# Interface variants of a minibinder against clostridial FdhD

The target was the formate dehydrogenase family accessory protein FdhD from Clostridia, or possibly one domain of it: MGRDGICRTEQEQVLCELHMKVQVSHAYSFSVVCIPEYLPELILGRLLTSGLISSADDVEEIRIDSSLKTADAILKEPLPAVNAPEPPAPIPWSPSQIFSLADRFSGGMPLHSQTFATHSCFLAREDRLLFQCEDIGRHNAVDKAVGYALRRGIPLGSCILYSSGRAPADMVLKAIRAGIPVFASKASPTAEAISLARQYHLTLICAARRDRMKLFAGAPWTSHP

The starting design was a minibinder of 63 residues: MPERTYNLTKEEGRRVVEAVKELLNGLVEFGLRRDERGREYIPMTLPDDEEHRAIVAAVRASR

Folding the sequences together gives this model.
């Protein structure tokens, strides 16, 4: 198994996948199938996007055991229930910000270019790309981007997230729980995702390609003279 | 479903989006292009029906 996310079989390059079990204190567990990159980010982001924490400061420690393919996330305080989602506060955004992210995705991603089997996620703030990653699962890529921001103290409430994957309700809910006000996807939403985005005032943009996009929910862009 | 593309200014596009959002199945597809003078404009594709045509006409009339 290669450490660069690529495995080799004879004359082909294919993805290496990690099957990891994550224990959250003594109260909750989940399993993930992922590319073995950005694992602390994936775990931390998943905790927020699942409503198990409210901030990075809720987490005492993340231990990863690569040999056993396990991880432990120790919370400072036990949480009695999953946090209820709250509407993210809107931010100004522009079509050019979204088109720039779609353009960067269209320029090719390293693992996708070699394997054609990954989804990508881009995190941007104030017209700067802060993070990009790939994973087998679109949910994992989003969780990695969220976790990246959490570990660096980046305010998610001022970020734009761009995903290459489909946007069903559970993807939209991840953005809402992360407090990300603008979520863009190259692919399509479901009707349930649109309803949820409208309920929580999320800006939801889908079919976001280098030359066009569709706005399904949220405030339009701001005009500047 | 028949569609029509309008070449709108960025402000016209913003106002059309605001008006279309109030429709039950409001959906806005759009791009961003530059004209020969380098000015940005929004090619926006909407259903080609009376309701959407009226929205665009109203936005253009109030510039």
């Amino acid at each position: 198994m290669g450490r660069d996310g690529i495995c080799r079989t004879e004359q082909e390059q294919v993805l290496c996948e990690l099957h990891m079990k994550v224990q959250v204190s003594h109260a909750y567990s989940f399993s993930v199938v992922c590319i073995p990159e950005y694992l602390p980010e994936l775990i931390l982001g998943r905790l927020l996007t699942s409503g198990l924490i409210s901030s990075a400061d809720d987490v005492e420690e993340i231990r990863i055991d690569s040999s056993l393919k396990t991880a432990d996330a120790i919370l400072k305080e036990p949480l009695p229930a999953v946090n209820a989602p709250e509407p993210p506060a809107p931010i100004p955004w522009s079509p050019s910000q979204i088109f720039s992210l779609a353009d960067r995705f269209s320029g090719g991603m390293p693992l996708h270019s070699q394997t054609f089997a990954t989804h990508s996620c881009f995190l941007a703030r104030e017209d700067r790309l802060l993070f990009q990653c790939e994973d087998i699962g679109r949910h994992n890529a989003v969780d990695k981007a969220v976790g990246y921001a959490l570990r660096r103290g980046i305010p998610l409430g001022s970020c734009i997230l761009y995903s290459s994957g489909r946007a069903p309700a559970d993807m939209v809910l991840k953005a809402i729980r992360a407090g990300i006000p603008v979520f863009a996807s190259k692919a399509s939403p479901t009707a349930e995702a649109i309803s949820l985005a409208r309920q929580y005032h999320l800006t939801l943009i889908c079919a976001a390609r280098r030359d066009r996009m569709k706005l399904f929910a949220g405030a339009p862009w701001t005009s500047h003279p | 479903m028949p569609e029509r593309t309008y070449n709108l200014t960025k402000e016209e596009g913003r106002r059309v989006v605001e008006a279309v959002k109030e429709l039950l199945n409001g959906l806005v597809e759009f791009g961003l292009r530059r004209d020969e003078r380098g000015r940005e404009y929004i090619p926006m594709t909407l259903p080609d029906d009376e309701e959407h045509r009226a929205i665009v006409a109203a936005v253009r009339a109030s510039r």

## The binding site

The site centred on a target strand running from Met213 to Ala217. It extended to Arg212 in the preceding loop, to Gly218, Pro220, Trp221 and Ser223 in the following loop, and to the helical residues Pro95, Ser96, Phe99 and Arg198. In the starting design, strand 2 of the binder paired with the target strand through backbone hydrogen bonds, and helix 1 lay along the loop carrying Trp221. Strand 4 and the loops flanking strand 2 supplied the binder's other contacts.

All structures and changes in binding described here came from computation, and none was measured. Each variant was made from and compared with the best design at that point, termed the parent sequence.

## Helix 1 and the paired strand

After E18M, the binder was predicted to bind about as before. Glu18 in helix 1 had rested against target Pro220, and methionine did the same, while binder Leu32 gained a contact with target Pro95. The negative charge therefore seemed dispensable. The mutation was not carried forward.

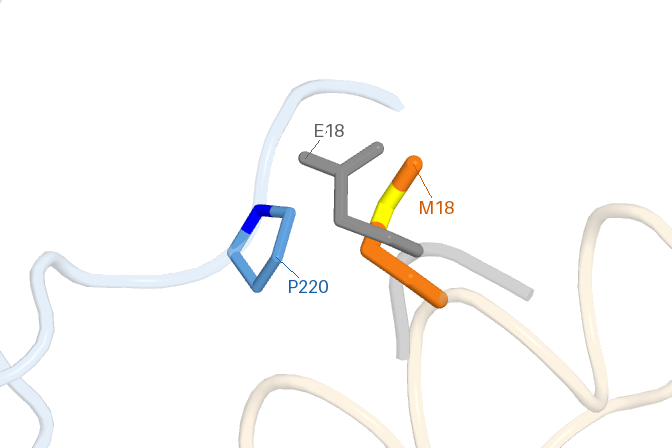
E18M is shown beside target Pro220, with the old side chain in gray, the new one in orange and target residues in blue. Only one of the repeated predictions is pictured each time, with dashes for its possible hydrogen bonds; the text goes by what most predictions agree on, which may be fewer bonds.

When the binder carried F30G, it was predicted to bind far less strongly. Phe30 in strand 2 had packed against target Pro95, Met213 and Trp221 and formed a backbone hydrogen bond with Met213. The glycine variant could not be placed reliably on the target and was discarded. Removing the ring probably emptied a hydrophobic pocket, and the flexibility of glycine may also have loosened the strand.

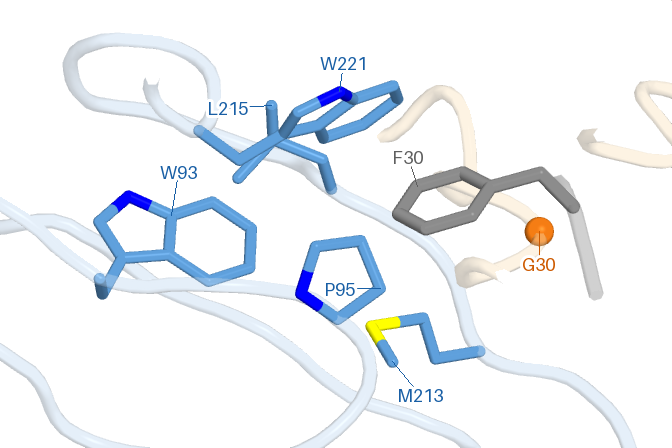
F30G is overlaid on the parent pose among target Trp93, Pro95, Met213, Leu215 and Trp221.

Variant K21D behaved in the predictions as a binder roughly equivalent to the parent sequence. Lys21 in helix 1 had donated a hydrogen bond to the backbone of target Gly218, whereas aspartate formed a salt bridge with target Arg198. Binder Glu11 also gained a backbone hydrogen bond to target Ser223, and binder Leu27 lost its packing against target Lys214. One set of contacts appeared to have replaced another of similar value, and the parent sequence was retained.

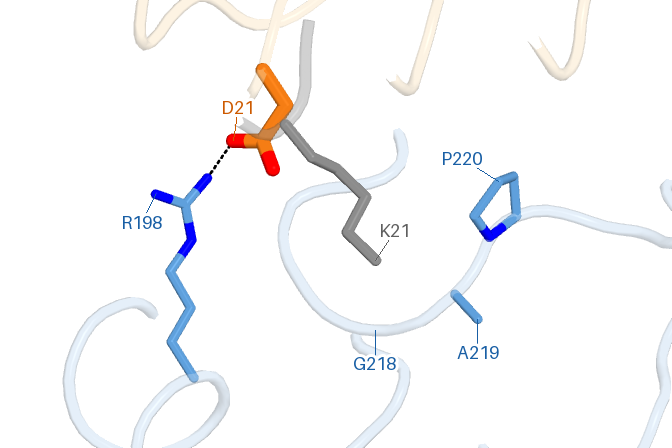
K21D is shown with target Arg198, Gly218, Ala219 and Pro220.

## Around target Pro220 and Trp221

The effect of V17A on predicted binding was to improve it. Val17 in helix 1 had packed against target Pro220 and Trp221, and alanine kept both contacts, so these alone did not explain the gain. Alanine favors helices more than the β-branched valine does, and its methyl group may have fitted more easily against the two rings. The V17A variant became the parent sequence.

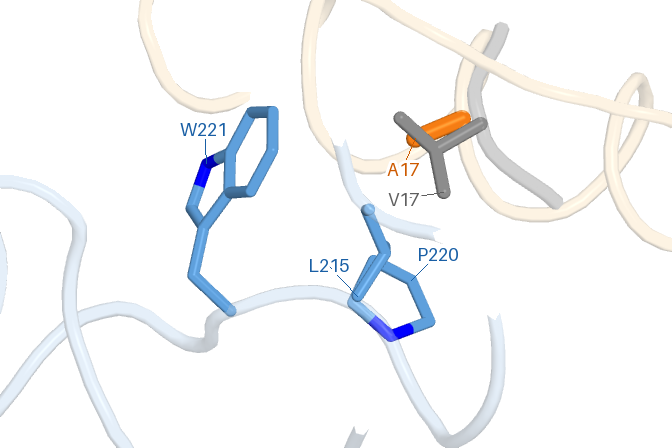
V17A is shown with target Leu215, Pro220 and Trp221.

With I42V, the binder was expected to bind less tightly. Ile42 in strand 4 had reached target Trp221, and no dependable model of the complex was obtained with valine. Being one carbon shorter, valine may have left a gap beside the tryptophan or within the binder's own core. Isoleucine was kept.

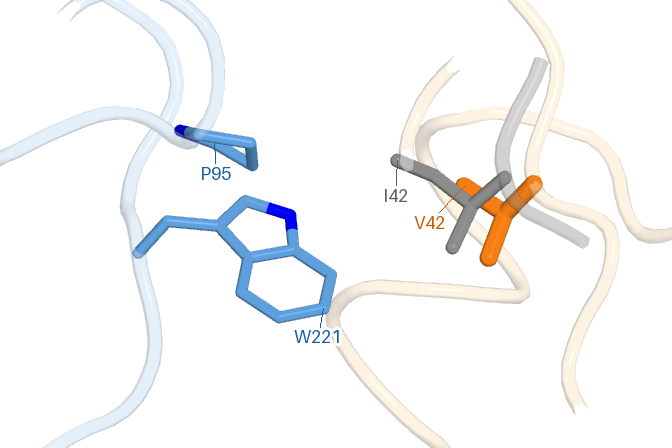
I42V is overlaid on the parent pose near target Pro95 and Trp221.

E18D made predicted binding much weaker. In this parent sequence, binder Glu18 only grazed target Pro220, yet the aspartate variant had no reliable binding pose. So slight a contact did not account for the loss. Because methionine had been tolerated here before V17A, the short side chain and poor helix propensity of aspartate were likelier causes than any need for glutamate. The mutation was dropped.

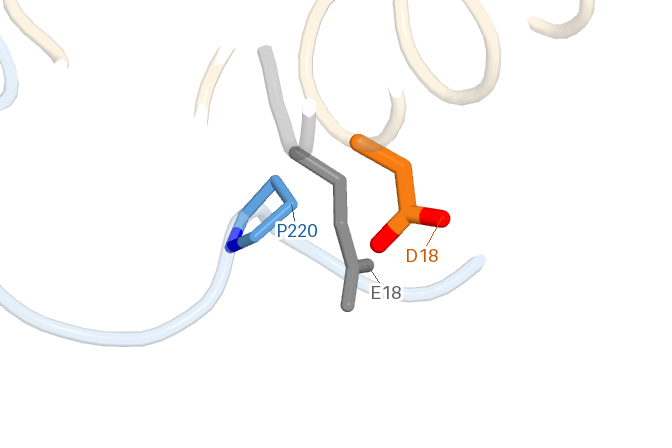
E18D is shown beside target Pro220.

After K10L, the binder was predicted to bind much more tightly. Position 10 in helix 1 made a backbone hydrogen bond to target Trp221 with either residue, and the new contacts arose elsewhere. Binder Asn25 gained a hydrogen bond to target Arg198, and binder Glu29 gained packing and a backbone hydrogen bond with target Arg212. Leucine may have stabilized the helix or its seating in the fold, thereby adjusting the wider interface, although the contacts did not establish this. K10L joined V17A in the parent sequence.

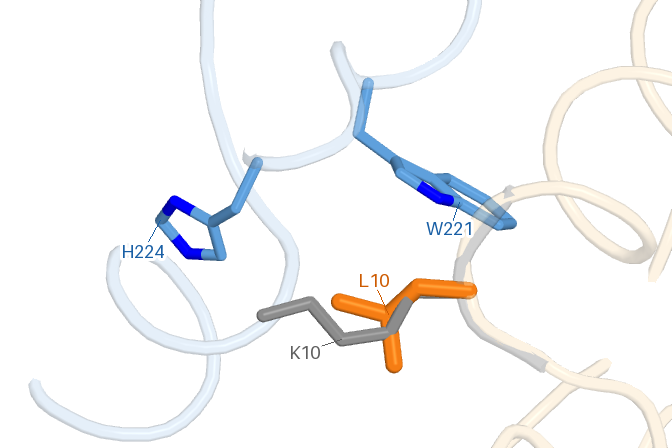
K10L is shown with target Trp221 and His224.

## The target strand and its flanking loops

When the binder carried T45I, it was predicted to bind about as strongly. Thr45 in strand 4 had formed a hydrogen bond with target Arg212. Isoleucine, which has no hydroxyl group, only brushed that residue, and the backbone hydrogen bond from binder Glu29 to the same arginine was also lost. These bonds may have contributed little overall, as is common where water competes for polar groups. Threonine was retained.

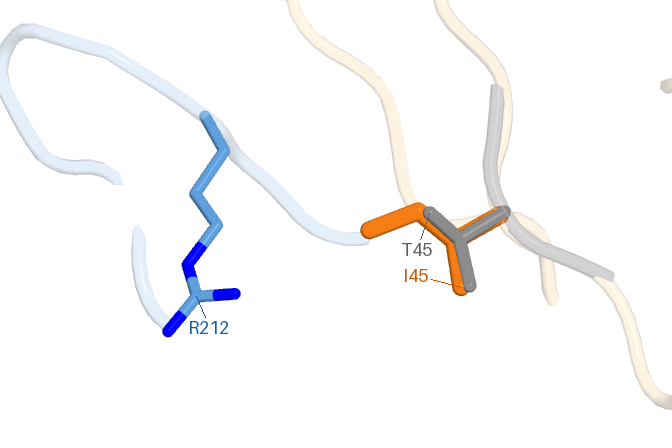
T45I is shown beside target Arg212.

Variant K21L behaved in the predictions as a greatly improved binder. Binder Lys21 had by now only marginal contact with target Gly218 and Ala219, whereas leucine packed against Leu215, Phe216 and Ala217 of the target strand. Binder Val28 gained packing against target Leu215, and binder Gly26 gained a backbone hydrogen bond to target Arg198. In exchange, binder Arg14 and Glu18 lost their packing against target Pro220, and binder Asn25 lost a hydrogen bond to target Arg198.

Since reversing the charge at position 21 had changed little, the gain probably came from covering nonpolar surface beside the paired strands. K21L was added to the parent sequence.

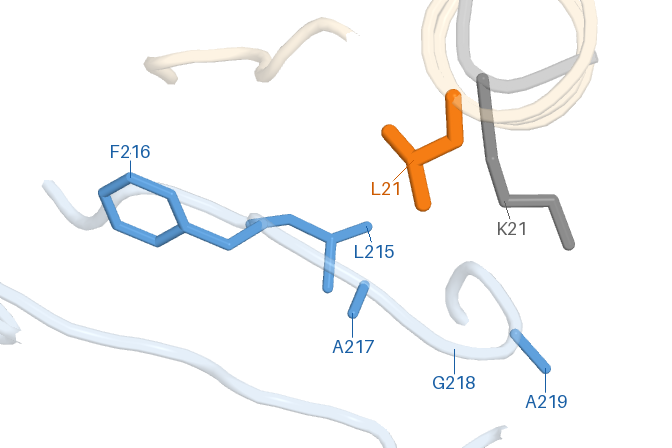
K21L is shown with target Leu215, Phe216, Ala217, Gly218 and Ala219.

Relative to the parent sequence, E18R did essentially nothing to predicted binding. Binder Glu18 had scarcely reached target Pro220, while arginine packed against it, and binder Arg14 gained contacts with target Pro220 and Thr222. Position 18 had thus accepted negative, neutral and positive residues, all long and well suited to a helix, which was consistent with the explanation offered for aspartate. The mutation was not adopted.

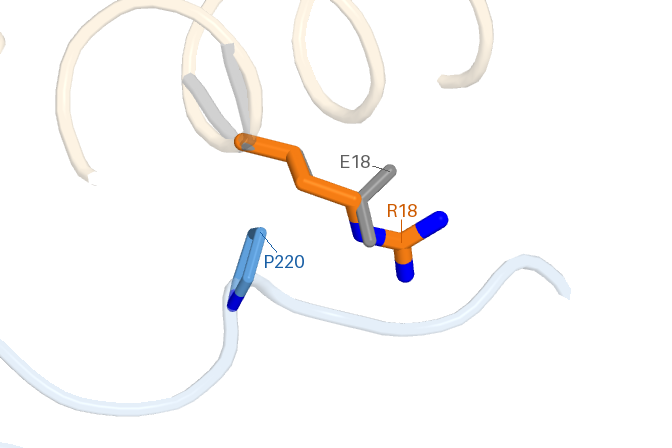
E18R is shown beside target Pro220.

## The loops on either side of binder strand 2

With G31F, the binder was expected to bind far less tightly. Gly31, in the loop after strand 2, had made only glancing contact with target Phe99, Asp211 and Arg212. Phenylalanine packed against the latter two, and binder Arg14 gained a contact with target Pro220. However, target Arg212 lost its packing and backbone hydrogen bond with binder Glu29, as well as its hydrogen bond with binder Thr45.

T45I had removed both hydrogen bonds at little cost, so their loss was unlikely to be the whole cause. The ring may have crowded this polar target loop, or the binder may have needed a backbone conformation that favors glycine. Gly31 was kept.

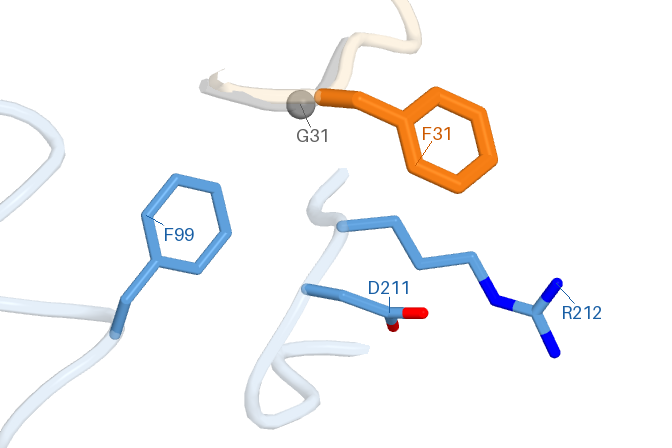
G31F is shown with target Phe99, Asp211 and Arg212.

L27M made no appreciable difference to predicted binding. Leu27, in the loop before strand 2, had lain against target Lys214 and Phe216, and methionine preserved both contacts. The two similarly sized hydrophobic side chains apparently covered this surface equally well. Leucine remained in the parent sequence.

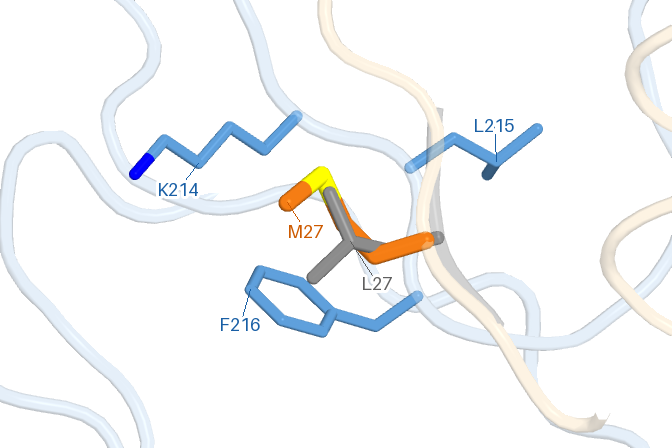
L27M is shown with target Lys214, Leu215 and Phe216.

## Side chains near target Leu215 and Trp221

After R14H, the binder was predicted to bind much as before. Arg14 in helix 1 had packed against target Trp221. Histidine instead lay against target Pro220 and formed a hydrogen bond with the Trp221 backbone, while binder Met44 gained packing against that tryptophan. The gains and the loss appeared to balance, and the mutation was not carried forward.

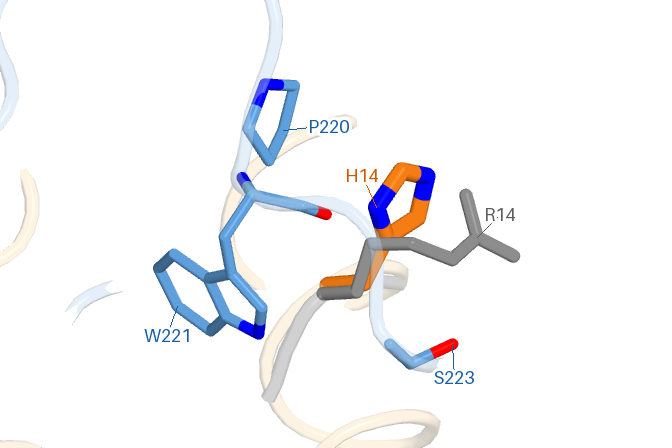
R14H is shown with target Pro220, Trp221 and Ser223.

When the binder carried V28F, it was predicted to bind much less strongly. Like Val28 in strand 2, phenylalanine packed against target Leu215 and shared a backbone hydrogen bond with it. Binder Leu27 lost its packing against target Lys214, and binder Arg14 gained a contact with target Pro220. These modest changes did not readily explain so large a loss, though the ring may have been too bulky for the paired strands to sit comfortably. Valine was retained.

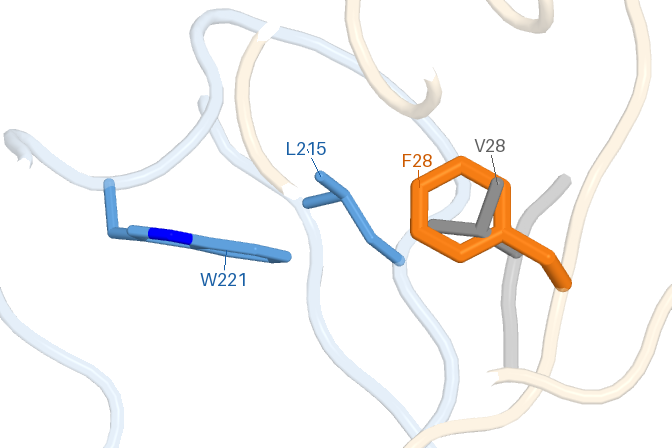
V28F is shown with target Leu215 and Trp221.

Variant L21Y behaved in the predictions as a severely compromised binder. Binder Leu21 had covered target Leu215, Phe216 and Ala217, whereas tyrosine kept only Ala217 and reached toward target Arg198, packing against it. Packing was also lost between binder Ala17 and target Pro220, and between binder Val28 and target Leu215. Binder Arg14 regained its contact with target Pro220, and binder Asn25 its hydrogen bond to target Arg198, but these did not compensate. The larger, flat side chain probably could not occupy the space that leucine filled, and the mutation was rejected.

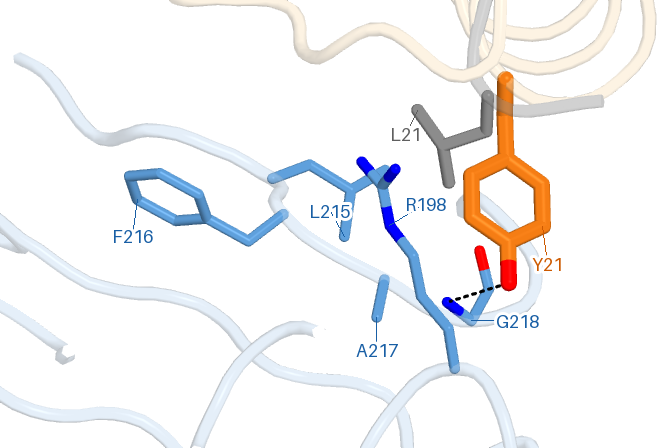
L21Y is shown with target Arg198, Leu215, Phe216, Ala217 and Gly218.

## The interface as a whole

The best design, K10L+V17A+K21L, was predicted to bind far more tightly than the starting design: MPERTYNLTLEEGRRVAEAVLELLNGLVEFGLRRDERGREYIPMTLPDDEEHRAIVAAVRASR

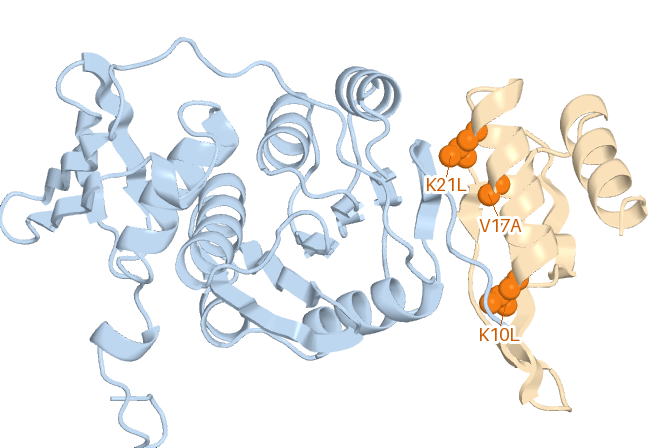
The whole final complex is shown with the target in pale blue, the binder in pale orange and the side chains changed by K10L+V17A+K21L as orange spheres.

The predictions favored a binder that paired with target Met213 and Leu215 through the backbones of its Phe30 and Val28, and surrounded that pairing with closely fitted hydrophobic side chains. These were phenylalanine at position 30 against target Pro95, Met213 and Trp221, a compact valine at 28, leucine at 21 over the target strand, and isoleucine at 42 against target Trp221. Helix 1 also fared better with a small alanine at 17 and leucine at 10. Binder positions 14, 27 and 45 tolerated the replacements tried, and position 18 accepted long side chains regardless of charge.

The predictions disfavored trimming the binder's side chains at 30 or 42, placing aspartate at 18, and introducing aromatic bulk at 21, 28 or the loop glycine at 31. Extra contacts with target Pro220 were not enough to improve predicted binding, which appeared to depend more on matching side-chain size to the space along the target strand and around Trp221.